Side-chain changes in a minibinder against a Thalassobacillus SpoVT-AbrB domain-containing protein

The starting design was a 76-residue minibinder that sat with its first strand paired to a strand of the target, a SpoVT-AbrB domain-containing protein from Thalassobacillus, and its second helix alongside.

Target: MELEKYRSRQLPKHPVIYMPVKWCRVFGINIGEEVDITCDKRNIFIERANPDSIYNKRYVTEKNAINIPKEIKEELGIEPYQLYSLYIDKKNERFIISLGHLEEPVFN

Starting binder: GYYTYEYYLENGQLAFEIEVPKNASDEEVKRIVADTMKRVEASGKFSESELEDIREELKSLKEELILMTREAREDQ

Modelled complex:
Amino acid sequence: MELEKYRSRQLPKHPVIYMPVKWCRVFGINIGEEVDITCDKRNIFIERANPDSIYNKRYVTEKNAINIPKEIKEELGIEPYQLYSLYIDKKNERFIISLGHLEEPVFN
Amino acid sequence: GYYTYEYYLENGQLAFEIEVPKNASDEEVKRIVADTMKRVEASGKFSESELEDIREELKSLKEELILMTREAREDQ
């Protein structure tokens, strides 16, 4: 197990994800730049944008936050105040947001 | 109901866990956050660098909890 749990928290009514400033610096994610946002059945993945990719992109706001794309909210059935955990995936230089069953992310 | 928040340091150590009533007043949120920081500081478990990280996280959490508890009260 290589993922480091950073926090667990409930999403606000208008769901935004706040990213830790320290890890944004480590991953090269900067305010005013884009990130790639992807998901599987129960996780959201956030990483530095690859300009050649077709993935959903969102700008990092001045509060180091991103808005969850509507398509992902609908696909994952995200509810107001939904509990989530944020994990640091150092190996892949990304954040993993795990919804629902929050001990560890489950892939696939 | 309660809102629950956890914060972990890089070494995997749990720094704090907070439970806050959804209907908490602004003053109750401030008190709970302040009490949490006091317990963390008194524990003797954390370096000065770790304490600074914890203070920053608690400050951010306080602002967010005030917003969320107000929203929950207004949605009632």

Binder E6 and Y8 made backbone hydrogen bonds with target S8 and Y6, while acidic groups on the helix reached target R7, R9 and K13. All structures and effects here were computed, not measured, with each outcome resting on a prediction model's assessment of the interface. Each step was compared with the template, meaning the best design up to that point.

Step 1 was E64L/D75Q, on the helix. E64 had formed a salt bridge with target R9, and D75 had paired with target K13 and hydrogen-bonded to target Y81. The variant was predicted to reduce affinity. It could not be placed reliably on the target. Removing two acids facing basic residues may explain this, but their effects could not be separated.

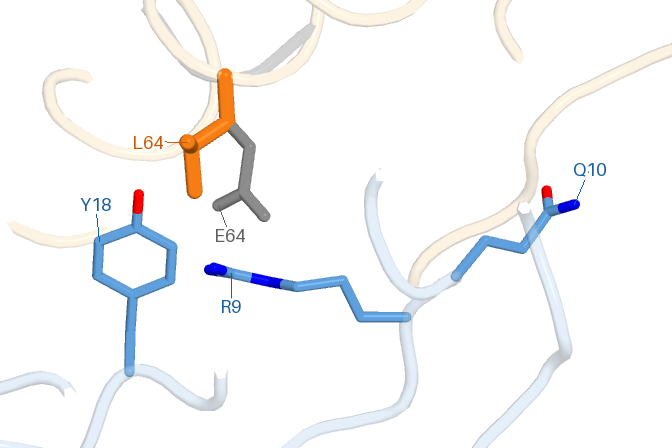
E64L overlaid on the earlier pose near target R9, Q10 and Y18, with the old side chain gray, the new one orange and target residues blue. Dashes in these pictures mark polar contacts in a single prediction; a bond that most other predictions lack is treated as absent in the text.

Step 2, E57Y, changed a helix glutamate that had bridged target R7 and R9 while touching and hydrogen-bonding to target Y6. Following the mutation, the binder was expected to bind more weakly. No dependable binding geometry emerged, probably because tyrosine could not replace the charge between the arginines.

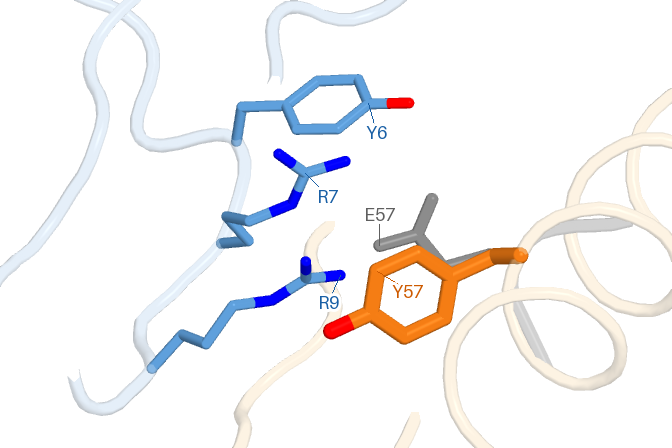
E57Y overlaid on the earlier pose near target Y6, R7 and R9.

Step 3, Y5A, trimmed a strand tyrosine that had rested against target R9. The predicted effect on affinity was strongly beneficial, and this became the template. Alanine only grazed target S8 and R9, but binder E6 gained a backbone hydrogen bond to the serine and binder S60 a hydrogen bond to the arginine. The ring may have been crowding both interactions.

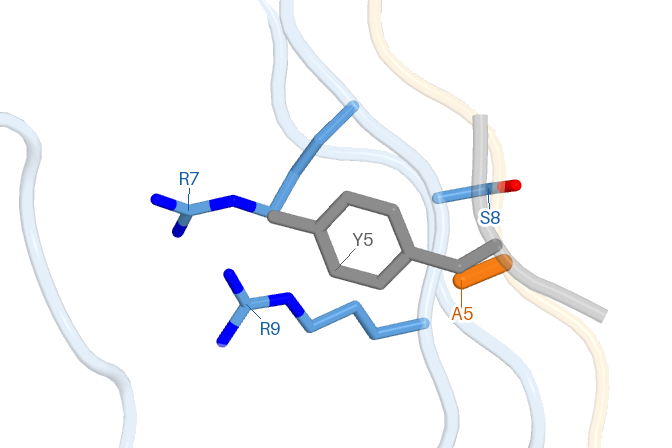
Y5A beside target R7, S8 and R9.

Step 4 was Y7F/E64Q. Strand residue Y7 had lain against target Y6, and E64 had paired with target R9. The modelled interface was plausibly more stable, so both mutations were carried forward. F7 kept the ring contact, Q64 hydrogen-bonded to target R9 and the backbone of target Q10, and binder A5 settled against that arginine. Some contacts went, including the bridge from binder D75 to target K13. An amide can both donate and accept hydrogen bonds, which may suit this site, though neither mutation was tested alone.

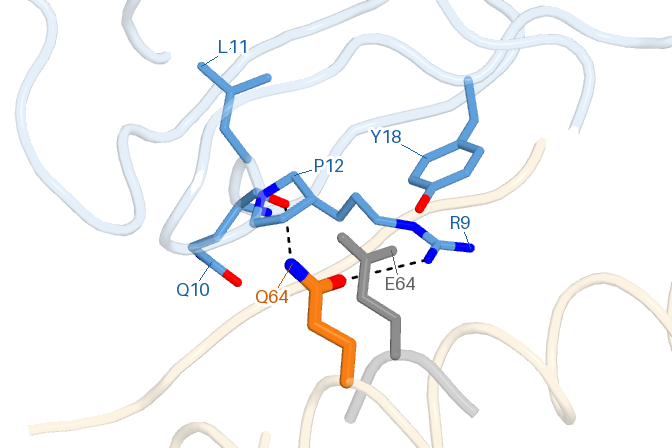
E64Q among target R9, Q10, L11, P12 and Y18.

Step 5, Q64Y/E71Y, replaced that glutamine along with helix residue E71, which had a salt bridge to target K13 and a hydrogen bond to target Y81. The computed call on binding was strongly unfavorable. Y64 leaned on target R9 and kept the backbone bond, while Y71 found no lasting partner. The lost polar contacts were a likely cost.

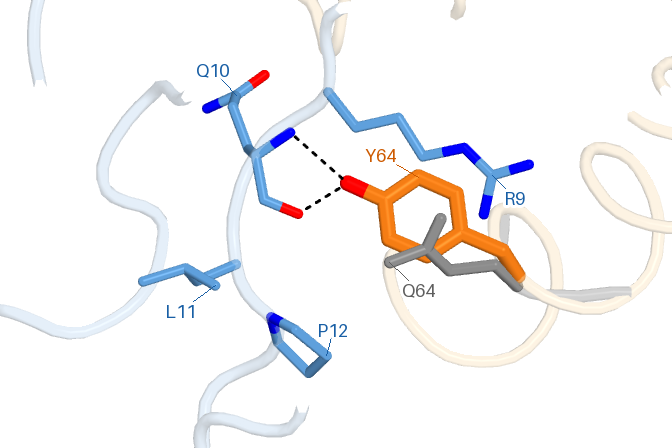
Q64Y near target R9 through P12, with the old binder overlaid on the new pose.

Step 6 was L61R/M68Y, also on the helix. L61 had touched target R9, and M68 had lain across target Q10 and Y81. This was predicted to be a sharply affinity-reducing change. The binder's placement became uncertain. An arginine facing an arginine could be repelled, and a rigid ring might fit poorly where flexible methionine had been.

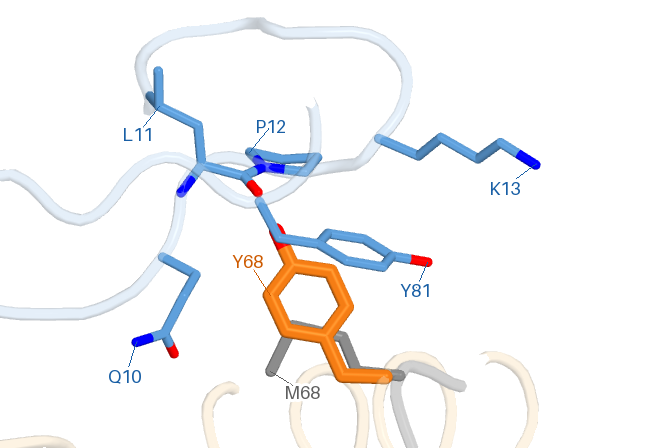
M68Y overlaid on the earlier pose near target Q10 through K13 and Y81.

Step 7 was Q64I/L67F. Q64 had bonded to target R9 and Q10, whereas L67 had only brushed target Y81. With these mutations, weaker binding was predicted. I64 now met target Y18 and F67 met target P12, but this nonpolar packing apparently did not repay the amide's hydrogen bonds.

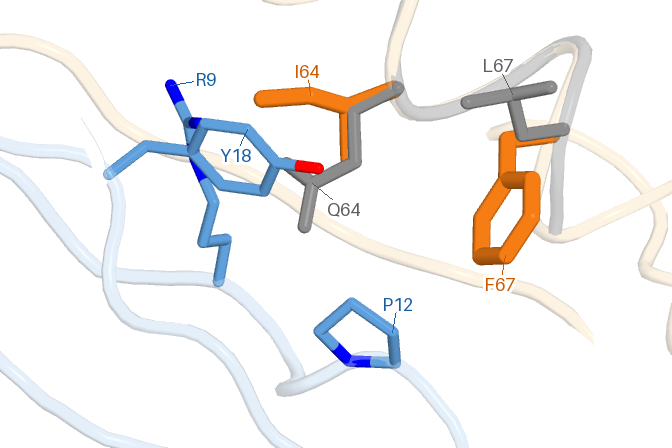
Q64I/L67F near target R9, P12 and Y18, with the old binder overlaid on the new pose.

Step 8, T4P/F7K, returned to the strand. T4 had lightly touched target S8 through Q10 and L83, and F7 had rested on target Y6. The expected effect on affinity was severely detrimental. The binder shifted, P4 held no stable contact and K7 hardly reached the tyrosine. Binder E6 lost its bridge to target K5 and its backbone pairing with target S8. Proline, lacking a backbone NH, may have disturbed the strand, and lysine may have been a poor substitute for a ring.

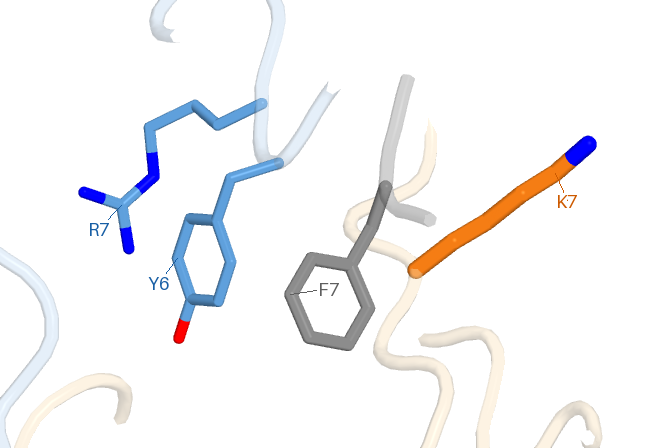
F7K beside target Y6 and R7.

Step 9, Y8I, altered a strand residue that had packed against target K5 and Y6 and paired with the latter's backbone. The predicted interface was plausibly less stable. Isoleucine kept all of those interactions, so the contacts did not explain the result. A flat ring may simply cover this surface better.

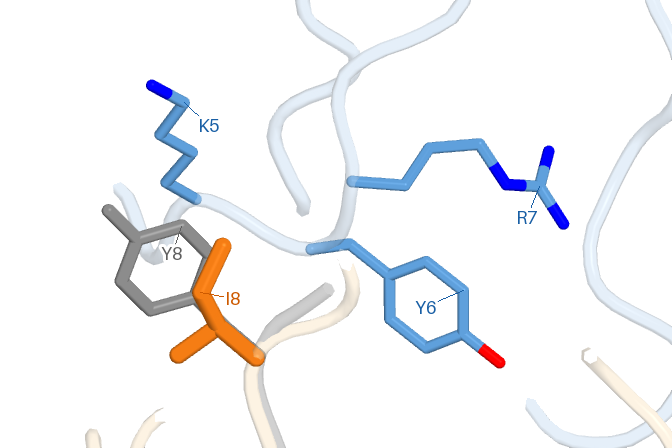
Y8I beside target K5, Y6 and R7.

Step 10 was E10Q/L61Q. In the template, strand residue E10 had touched target W23 and paired with target K90, while L61 had rested on target R9. The prediction for binding was strongly unfavorable. The binder's new Q10 stayed on the tryptophan but traded the salt bridge for a hydrogen bond to target K22. Q61 kept its packing and added a hydrogen bond to the arginine. The missing charge may have mattered, as may the hydrogen bonds lost between binder E6 and target S8.

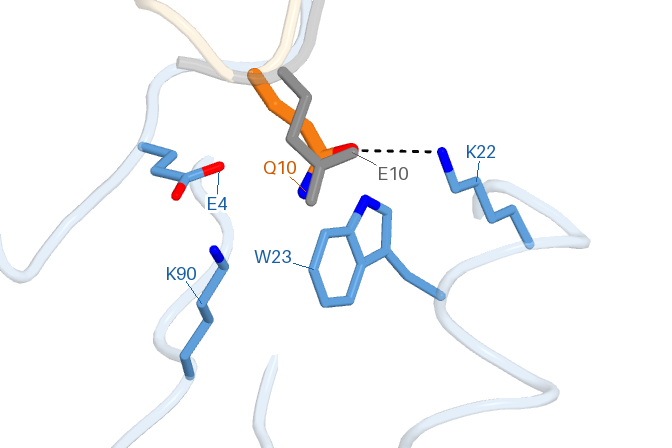
E10Q among target E4, K22, W23 and K90.

Step 11, E71Q, neutralized the glutamate that had engaged target K13 and Y81. The variant was computed to lower affinity. Glutamine still lay against the lysine, but both the salt bridge and the hydrogen bond to the tyrosine disappeared. Since the two side chains are almost the same size, the carboxylate itself probably mattered.

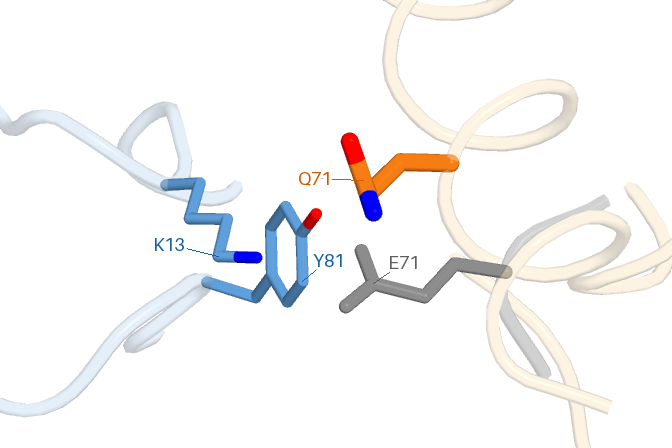
E71Q beside target K13 and Y81.

Step 12, E57D, shortened the acid bridging target R7 and R9. Afterward, the binder was predicted to bind much more weakly. Aspartate kept both bridges and added a backbone hydrogen bond with target R9, although binder A5 lost its packing there. These contacts hardly accounted for so large a drop. Perhaps the shorter reach strained the fit.

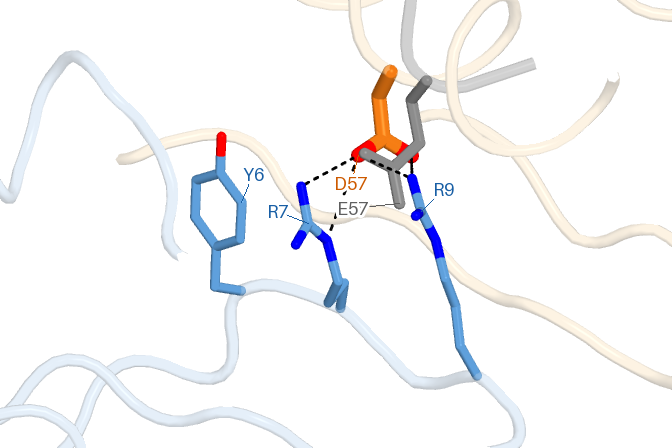
E57D beside target Y6, R7 and R9.

Step 13, E71P, again replaced the partner of target K13 and Y81. The modelled effect on affinity was highly detrimental. Proline lost the lysine and only skimmed the tyrosine. Besides removing the charge, it probably distorted the helix, which would fit a larger penalty than glutamine's.

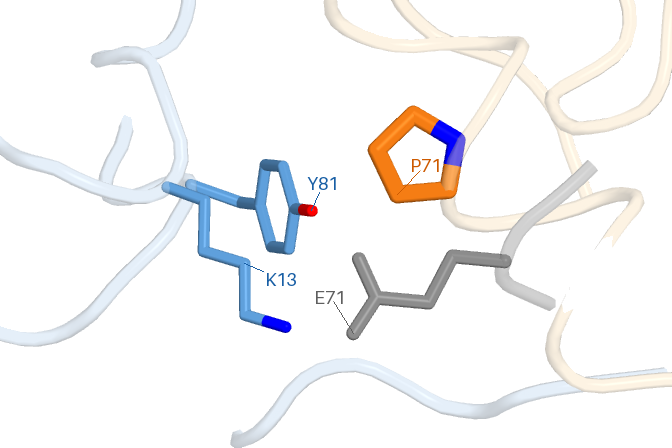
E71P beside target K13 and Y81.

Step 14 was Y8F/N11Y. Y8 had covered target K5 and Y6, and loop residue N11 had scarcely reached target E4. The computed interface was plausibly more stable, and the pair entered the template. F8 preserved the packing and strand pairing, Y11 made a backbone hydrogen bond with target E4, and binder E57 added one with target R9. The hydroxyl at position 8 seemed dispensable, but either mutation could have supplied the gain.

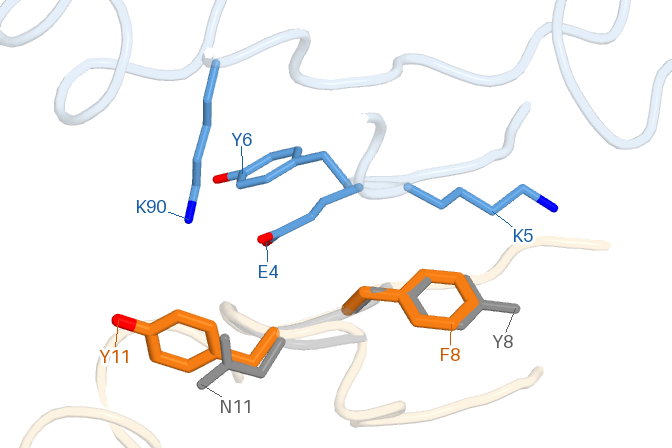
Y8F/N11Y near target E4, K5, Y6 and K90.

Step 15, E6R, reversed the charge of a strand residue that had bridged to target K5 and hydrogen-bonded to target S8. The call on predicted binding was very unfavorable. Of those contacts, arginine kept only the backbone pairing. Binder E10 also left target W23, and binder E71 lost its bridge to target K13. Repulsion from target K5 may have unsettled the wider interface.

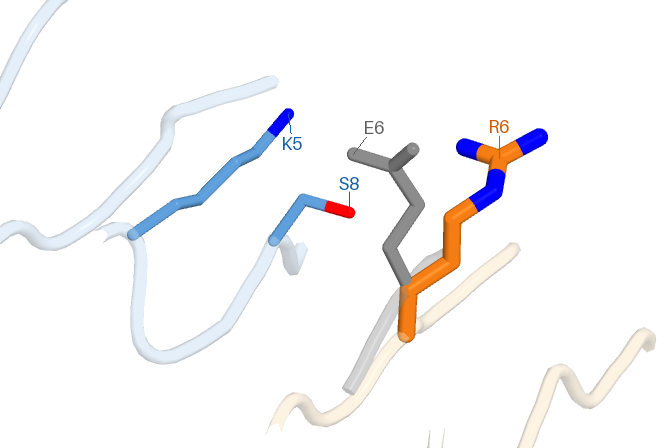
E6R beside target K5 and S8.

Step 16, F8E, put an acid where the ring had covered target K5 and Y6. The variant was predicted to reduce affinity greatly. Glutamate kept the backbone pairing and touched the lysine without forming a salt bridge, but no longer packed against the tyrosine. Binder E6 also lost hydrogen bonds to target S8. Together with Y8I, this suggested a preference for an aromatic ring, despite the nearby positive charge.

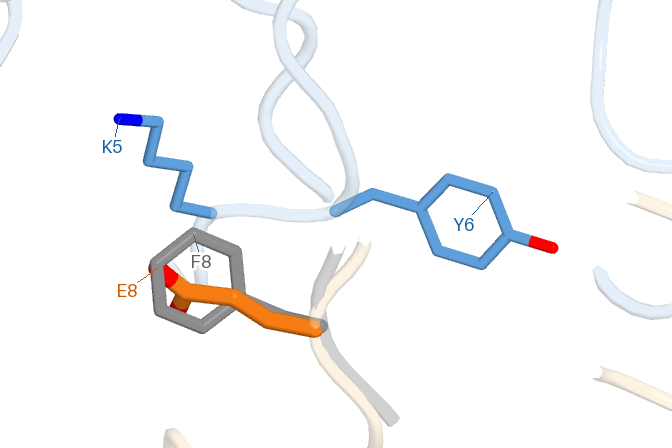
F8E beside target K5 and Y6.

The best design overall came from step 14 and carried Y5A/Y7F/Y8F/N11Y/E64Q. It ranked far above the start, with a confidently predicted interface.

Final binder: GYYTAEFFLEYGQLAFEIEVPKNASDEEVKRIVADTMKRVEASGKFSESELEDIREELKSLKEQLILMTREAREDQ

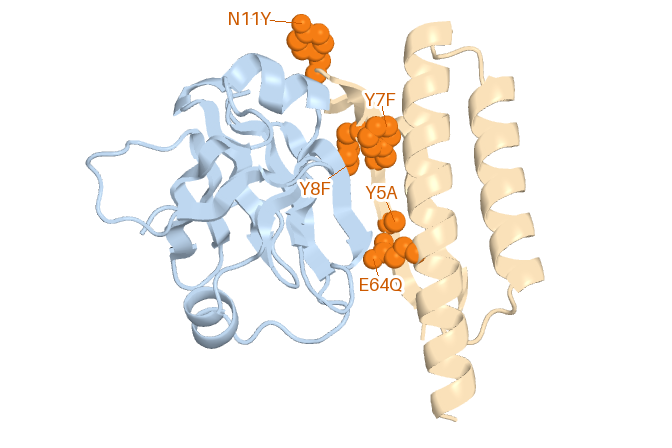
The final complex, with the target pale blue, the binder pale orange and side chains that differ from the start as orange spheres.

Against this target, the predictions favored a binder strand paired with target Y6 and S8, with a small side chain at binder position 5 and aromatic rings at 7 and 8. They also favored glutamates facing the target's basic residues: binder E6 at target K5, binder E57 at target R7 and R9, and binder E71 at target K13 and Y81. Support was less direct for the ring at 7 and for binder E10, Y11, L61, Q64 and M68, because those positions changed only in pairs. The things to avoid were proline in the strand or helix, positive charge facing the basic surface, a shorter acid at 57, and giving up salt bridges or hydrogen bonds for bulk.